A binder for this phosphatase faces a mixed chemical problem. The site combines a glutamate-rich helical stretch with loops where acidic, basic and aromatic side chains lie close together, so a partner has to accommodate both charges as well as nonpolar surface. The binder here is a nanobody. All structures and binding outcomes are computed predictions, not measurements.

Target sequence: MTLKYKHVAIDFDGTIVNDGCYPAGGKFKENAVHVMKRIIAEGGFISIWTCRNGKEQEEVITEKLTNAGIYDFKLNAPFDYFTNIYGGDNARKIFADTYIDDRSIHAQQTGIDWYEIEKMLFESVDKDKK

Starting nanobody: DVQLVESGGGLVQPGGSLRLSCAASGFISSINGMGWFRQAPGKEREFIGGIFVDSGRTYYAVSVKGRFTISRDNSKNTLYLQMNSLRPEDTAVYYCAAMRDRMMTSRRPVDYWGQGTLVTVSS

Residues are numbered sequentially along each chain, not by an antibody scheme. Each variant is made from, and compared with, the incumbent, meaning the best design so far.

## Position 57

Q: Is R57H worth making in the binder?

A: Probably, yes: a large gain in binding is predicted. In CDR2, R57 rests against target E59 and forms salt bridges with E59 and E63. Histidine keeps the packing and gives up both bridges. The contacts alone do not explain the gain, though a compact ring may be cheaper to hold in place than a long, flexible arginine. This variant becomes the incumbent.

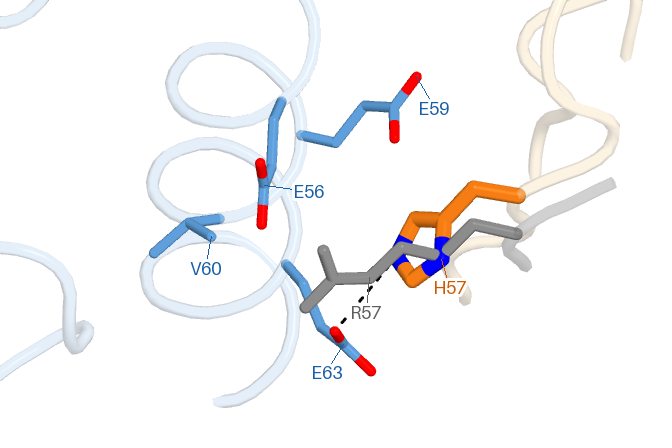
R57H beside target E59 and E63, with the old side chain gray, the new one orange and target residues blue. Only one of the repeated predictions is pictured each time, with dashes for its possible hydrogen bonds; the text goes by what most predictions agree on, which may be fewer bonds.

## Position 108

Q: Would R108S be a gain or a loss for binding?

A: A predicted loss. In CDR3, R108 lies against target K74 despite their shared positive charge, while serine hardly reaches it. The lost packing seems to outweigh any relief from repulsion. R108 stays.

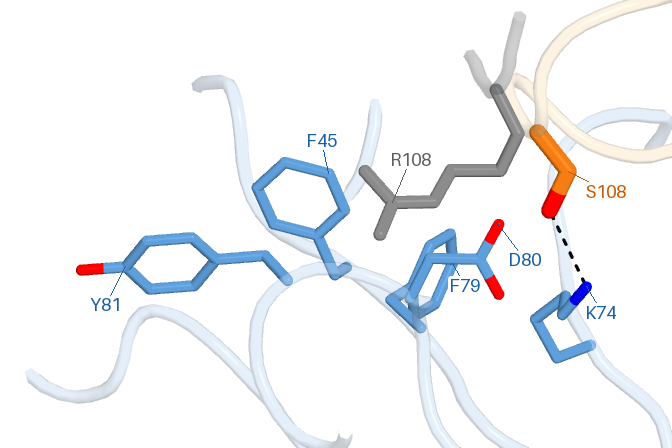
R108S with target F45, K74 and F79.

## Positions 57 and 106

Q: Is H57R/S106G better than the incumbent, worse, or the same?

A: Worse, by prediction. Arginine regains its salt bridges to target E59 and E63. In CDR3, S106 only grazes target Y71 and D72, whereas glycine makes a backbone-to-backbone hydrogen bond with Y71. Undoing R57H probably drives the loss, which glycine may soften. Neither substitution is kept.

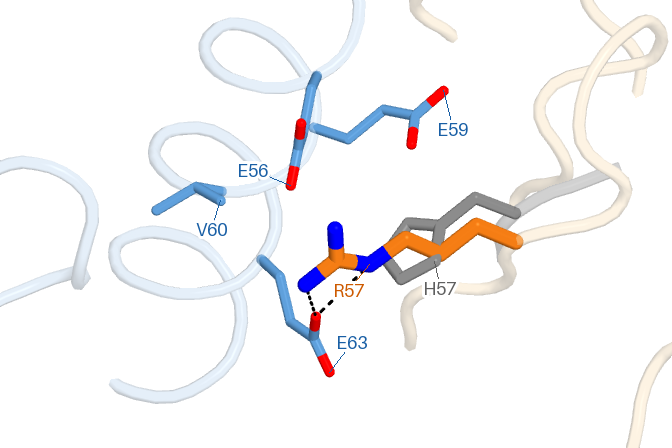
H57R with target E59 and E63.

## Position 102

Q: Is binding impaired by R102L?

A: Yes, severe impairment is predicted. R102 in CDR3 packs against target K55 and pairs with E58 and E59. The leucine variant has no reliable modelled placement, so its contacts are unknown, but removing a positive charge from beside two carboxylates is a plausible cause. R102 stays.

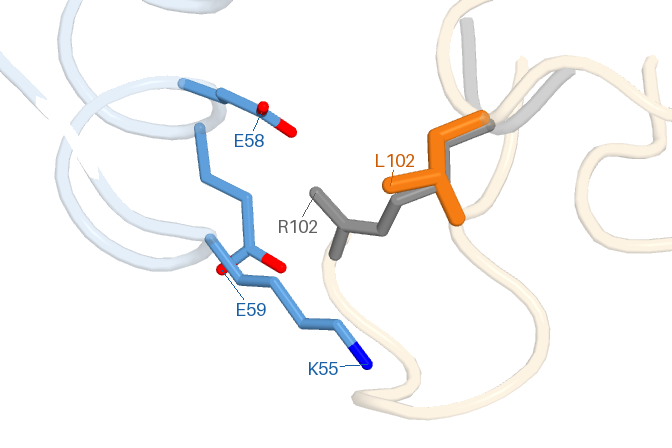
R102L laid onto the earlier design's pose, with target K55, E58 and E59.

## Positions 57 and 105

Q: What should H57R/T105F do to complex formation?

A: It is predicted to be strongly disfavoured. R57 again bridges target E59 and E63. In CDR3, T105 skims target Y71, D72 and F73, while phenylalanine settles against F73. The return of arginine could account for the loss by itself, so phenylalanine cannot be blamed, though its packing brings no rescue. The incumbent stands.

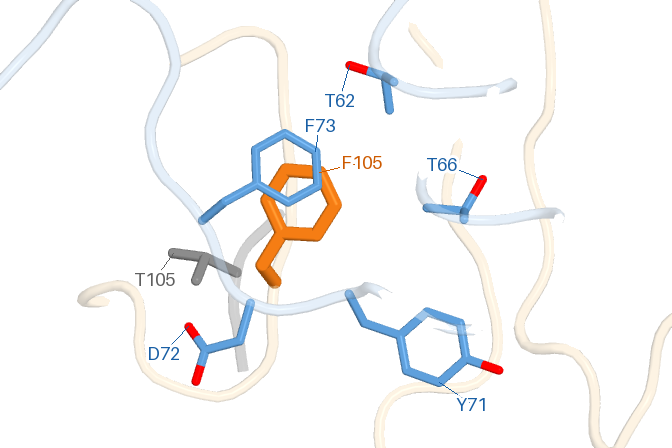
T105F with target Y71, D72 and F73.

## Position 108 again

Q: How about R108I for the binder: worth it?

A: Probably not; binding is predicted to fall. Isoleucine trades arginine's contact with target K74 for nonpolar packing against F79. Since serine and isoleucine both remove the like-charge pairing and both lose, arginine's reach or polar tip appears useful here. R108 is retained.

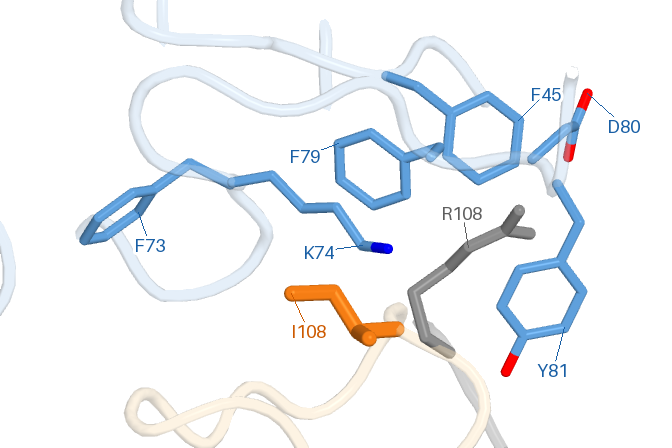
R108I with target F45, K74 and F79.

## Position 55

Q: Does S55T mean a gain or a loss for binding?

A: A loss is expected. S55 in CDR2 hydrogen-bonds to target E59. Threonine keeps that bond and adds packing there, while binder D54 gains packing against target K55. These extra contacts leave the loss unexplained; perhaps a branched side chain suits the loop less well. Serine stays.

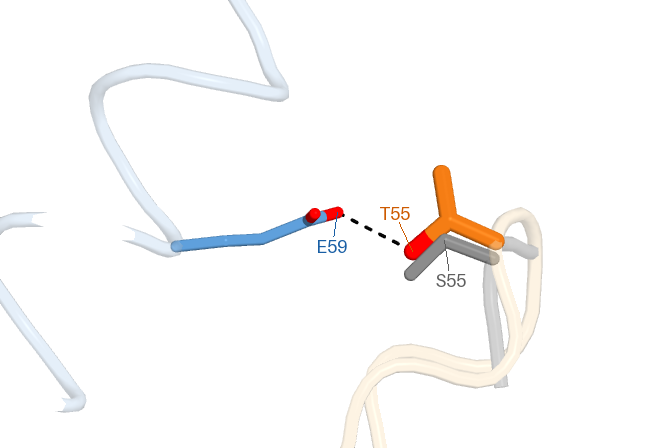
S55T with target E59.

## Positions 105 and 107

Q: Does T105L/R107I bind better than the incumbent, worse, or the same?

A: About the same, as modelled. Leucine turns the marginal contacts of T105 into packing against target F73. Also in CDR3, R107 hydrogen-bonds to the backbone of target I40 and G43, lies against G43, F45 and D72, and holds D72 through a salt bridge and its own backbone. Isoleucine merely brushes D72. Either the substitutions offset each other or that network is worth less than it looks. Neither is carried forward.

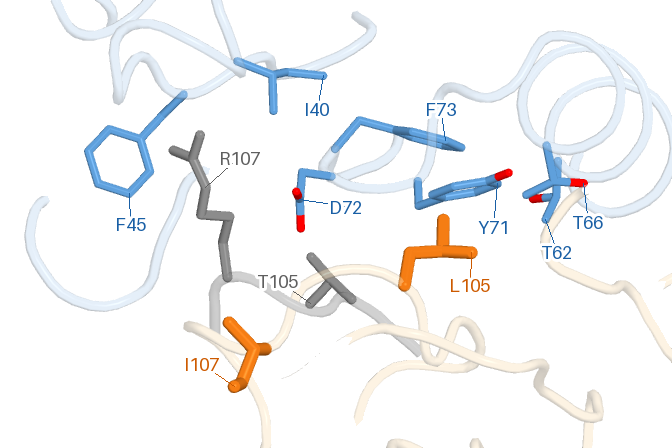
T105L/R107I with target I40, F45, D72 and F73.

## Positions 54 and 108

Q: Does D54S/R108S impair binding?

A: Yes, heavily, according to the prediction. D54 in CDR2 forms a salt bridge with target K55, although it sits near the like-charged E59, and binder R108 leans on target K74. The variant cannot be placed with confidence. R108S alone costs less, which suggests that losing the aspartate adds to the damage. Both substitutions are dropped.

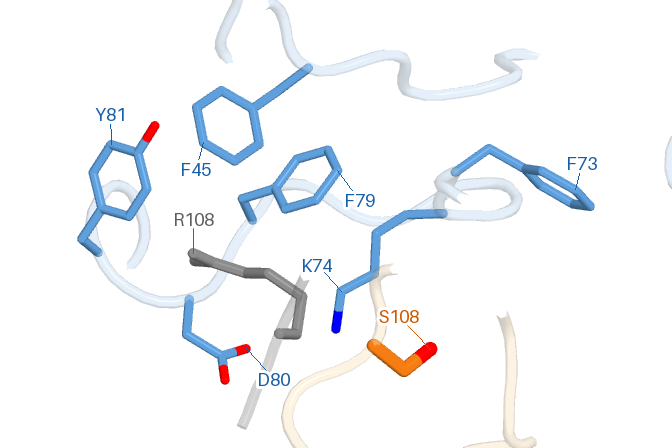
R108S laid onto the earlier design's pose, with target F45, K74 and F79.

## Positions 54 and 59

Q: What is the forecast for complex formation with D54E/Y59I?

A: It is predicted to be much less favourable. Glutamate preserves the charge that D54 offers target K55 but lengthens the side chain. Isoleucine removes the CDR2 aromatic ring that rests on target T62. Either could disturb the fit, but no dependable pose emerges and neither is tested alone. The incumbent is unchanged.

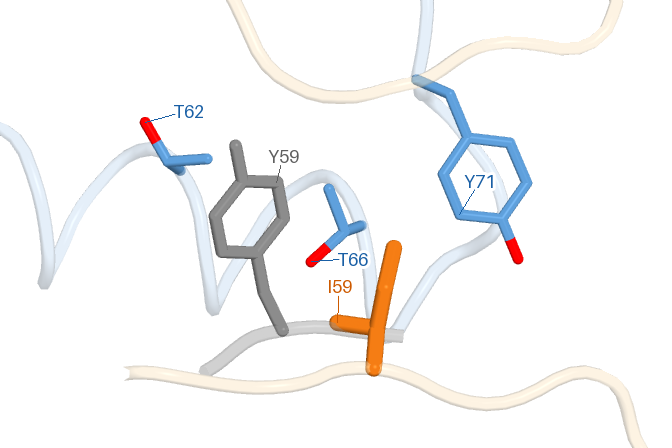
Y59I with target T62, T66 and Y71.

## Positions 55 and 106

Q: Would S55R/S106T be worthwhile?

A: Probably not; a steep fall in binding is predicted. S55 donates a hydrogen bond to target E59, and binder S106 lies at the fringe of target Y71 and D72. The new arrangement is too uncertain to read. Together with S55T, this hints that position 55 prefers a small residue, though S106T may contribute. Both serines stay.

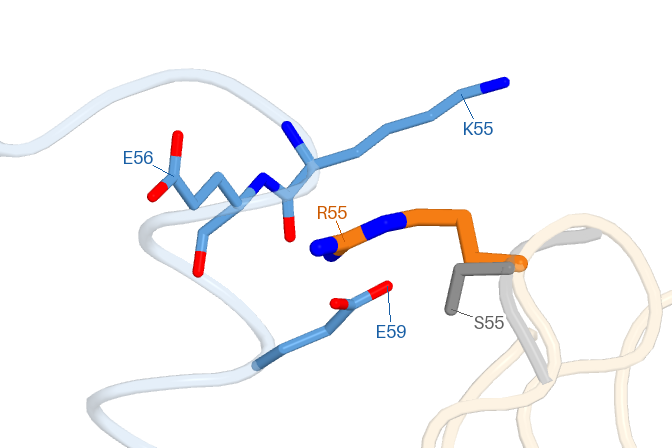
S55R laid onto the earlier design's pose, with target K55, E56 and E59.

## Position 109

Q: Is P109A a gain or a loss for binding?

A: A predicted gain. P109 in CDR3 has no lasting contact with the target, whereas alanine packs against target K74. Binder R108 gains hydrogen bonds to the backbone of target G43 and G44, and binder R102 gains packing against target E59, while binder R107 stops packing against target D72. Removing proline's backbone constraint may let the loop settle differently. This variant, carrying R57H/P109A, becomes the incumbent.

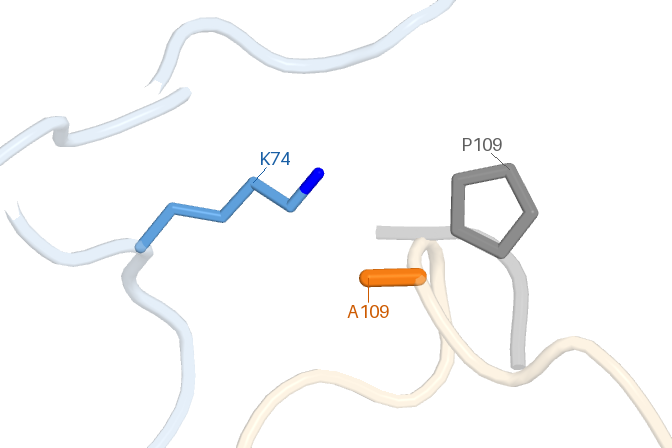
P109A with target K74, the old binder laid onto the new pose.

## Positions 52 and 102

Q: Is F52H/R102I better, worse, or the same for binding?

A: Far worse, as computed. F52 in CDR2 covers target E59 and T62; histidine keeps the E59 packing and adds a hydrogen bond, but leaves T62. Isoleucine at 102 rests on target E58, giving up arginine's salt bridges to E58 and E59 and its bond to the K55 backbone.

Elsewhere, binder H57 shifts its hydrogen bond from target E59 to E63, binder Y59 gains packing on both, and binder T105 loses its packing on target F73. Given R102L, the missing arginine is the likeliest cause, though F52H is not isolated. Neither is kept.

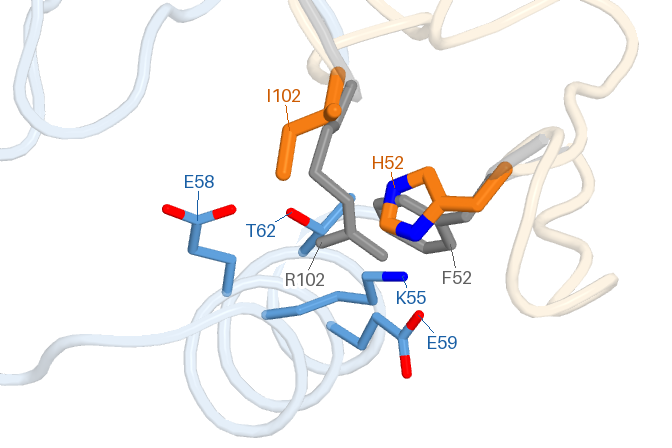
F52H/R102I with target K55, E58, E59 and T62.

## Positions 55 and 108

Q: Is binding impaired by S55N/R108K?

A: Yes, impairment is predicted. Asparagine preserves serine's hydrogen bond to target E59. Lysine keeps the salt bridge to target D72 and the packing on F45 that R108 now makes, and adds contact with F79. However, it bonds only to the backbone of G44, where arginine's broader head also reaches G43. That lost bond or the added bulk at 55 could be responsible. The incumbent remains.

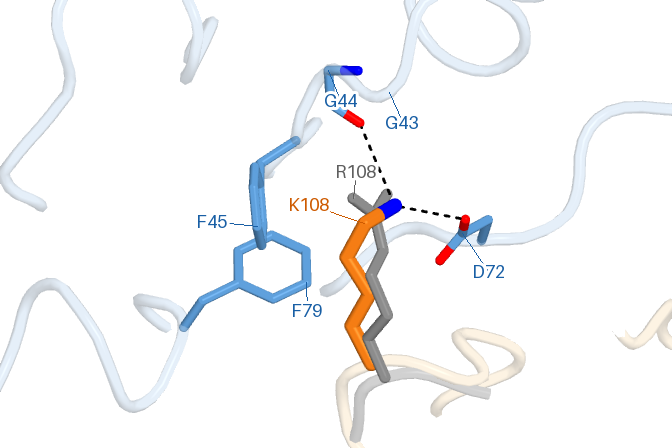
R108K with target G43, G44, F45, D72 and F79.

## Positions 103 and 104

Q: How should M103T/M104V affect complex formation?

A: It is predicted to be favoured. In CDR3, M103 packs against target T62 and L75, while threonine only skims F73 and K74. M104 makes no persistent contact, and valine just reaches target T62.

Binder Y59 gains packing against target E59 and E63 and a hydrogen bond to the E59 backbone. Meanwhile, binder R102 and T105 lose packing on target E59 and F73 respectively, and binder R107 loses its salt bridge to target D72. Shorter side chains may let CDR2 seat more closely, but neither substitution can be credited alone. Both are kept.

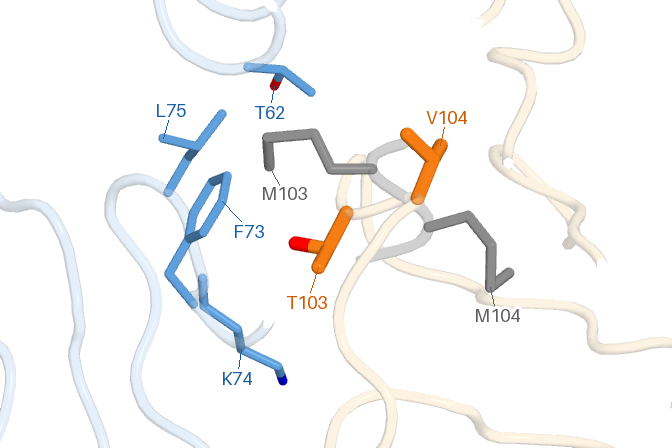
M103T/M104V with target T62, F73, K74 and L75.

## What the predictions favour

The best design overall carries R57H/M103T/M104V/P109A. It is predicted to bind far better than the start, and its interface is modelled with confidence.

Final nanobody: DVQLVESGGGLVQPGGSLRLSCAASGFISSINGMGWFRQAPGKEREFIGGIFVDSGHTYYAVSVKGRFTISRDNSKNTLYLQMNSLRPEDTAVYYCAAMRDRTVTSRRAVDYWGQGTLVTVSS

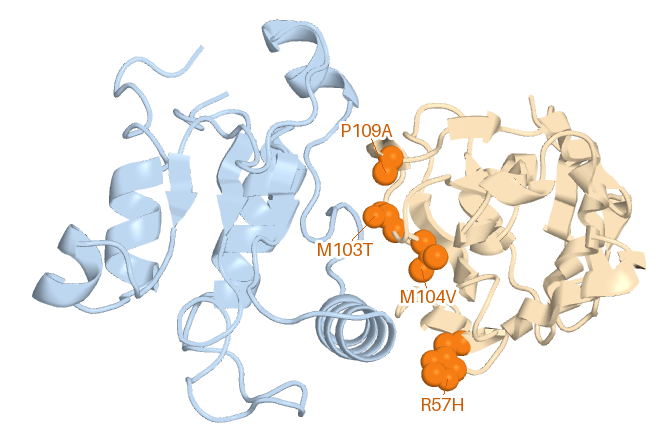
The whole final complex, with the target pale blue, the binder pale orange and the side chains changed by R57H/M103T/M104V/P109A as orange spheres.

Against the target's helical stretch, the predictions favour selectively placed charge. Binder position 102 wants arginine to pair with target E58 and E59, while position 57 does much better with histidine than arginine. A small hydrogen-bonding serine suits binder position 55. Binder D54 pairs with target K55, and the binder's aromatic F52 and Y59 cover target E59 and T62, although these positions are tested only in paired substitutions.

Against the target's loops, the favoured arrangement has binder R108 reaching target D72 and the G43 and G44 backbone, with alanine instead of proline next door and the shorter T103 and V104 earlier in CDR3. Binder R100 and D101 form salt bridges with target D80 and K74 respectively, and framework residues F47, A61 and V62 engage target Y71, but no variant tests them.

The predictions argue against aliphatic replacements for R102 or R108, extra bulk at 55, and arginine at 57. They also caution against choosing a substitution merely because it adds a contact or removes a nearby like charge.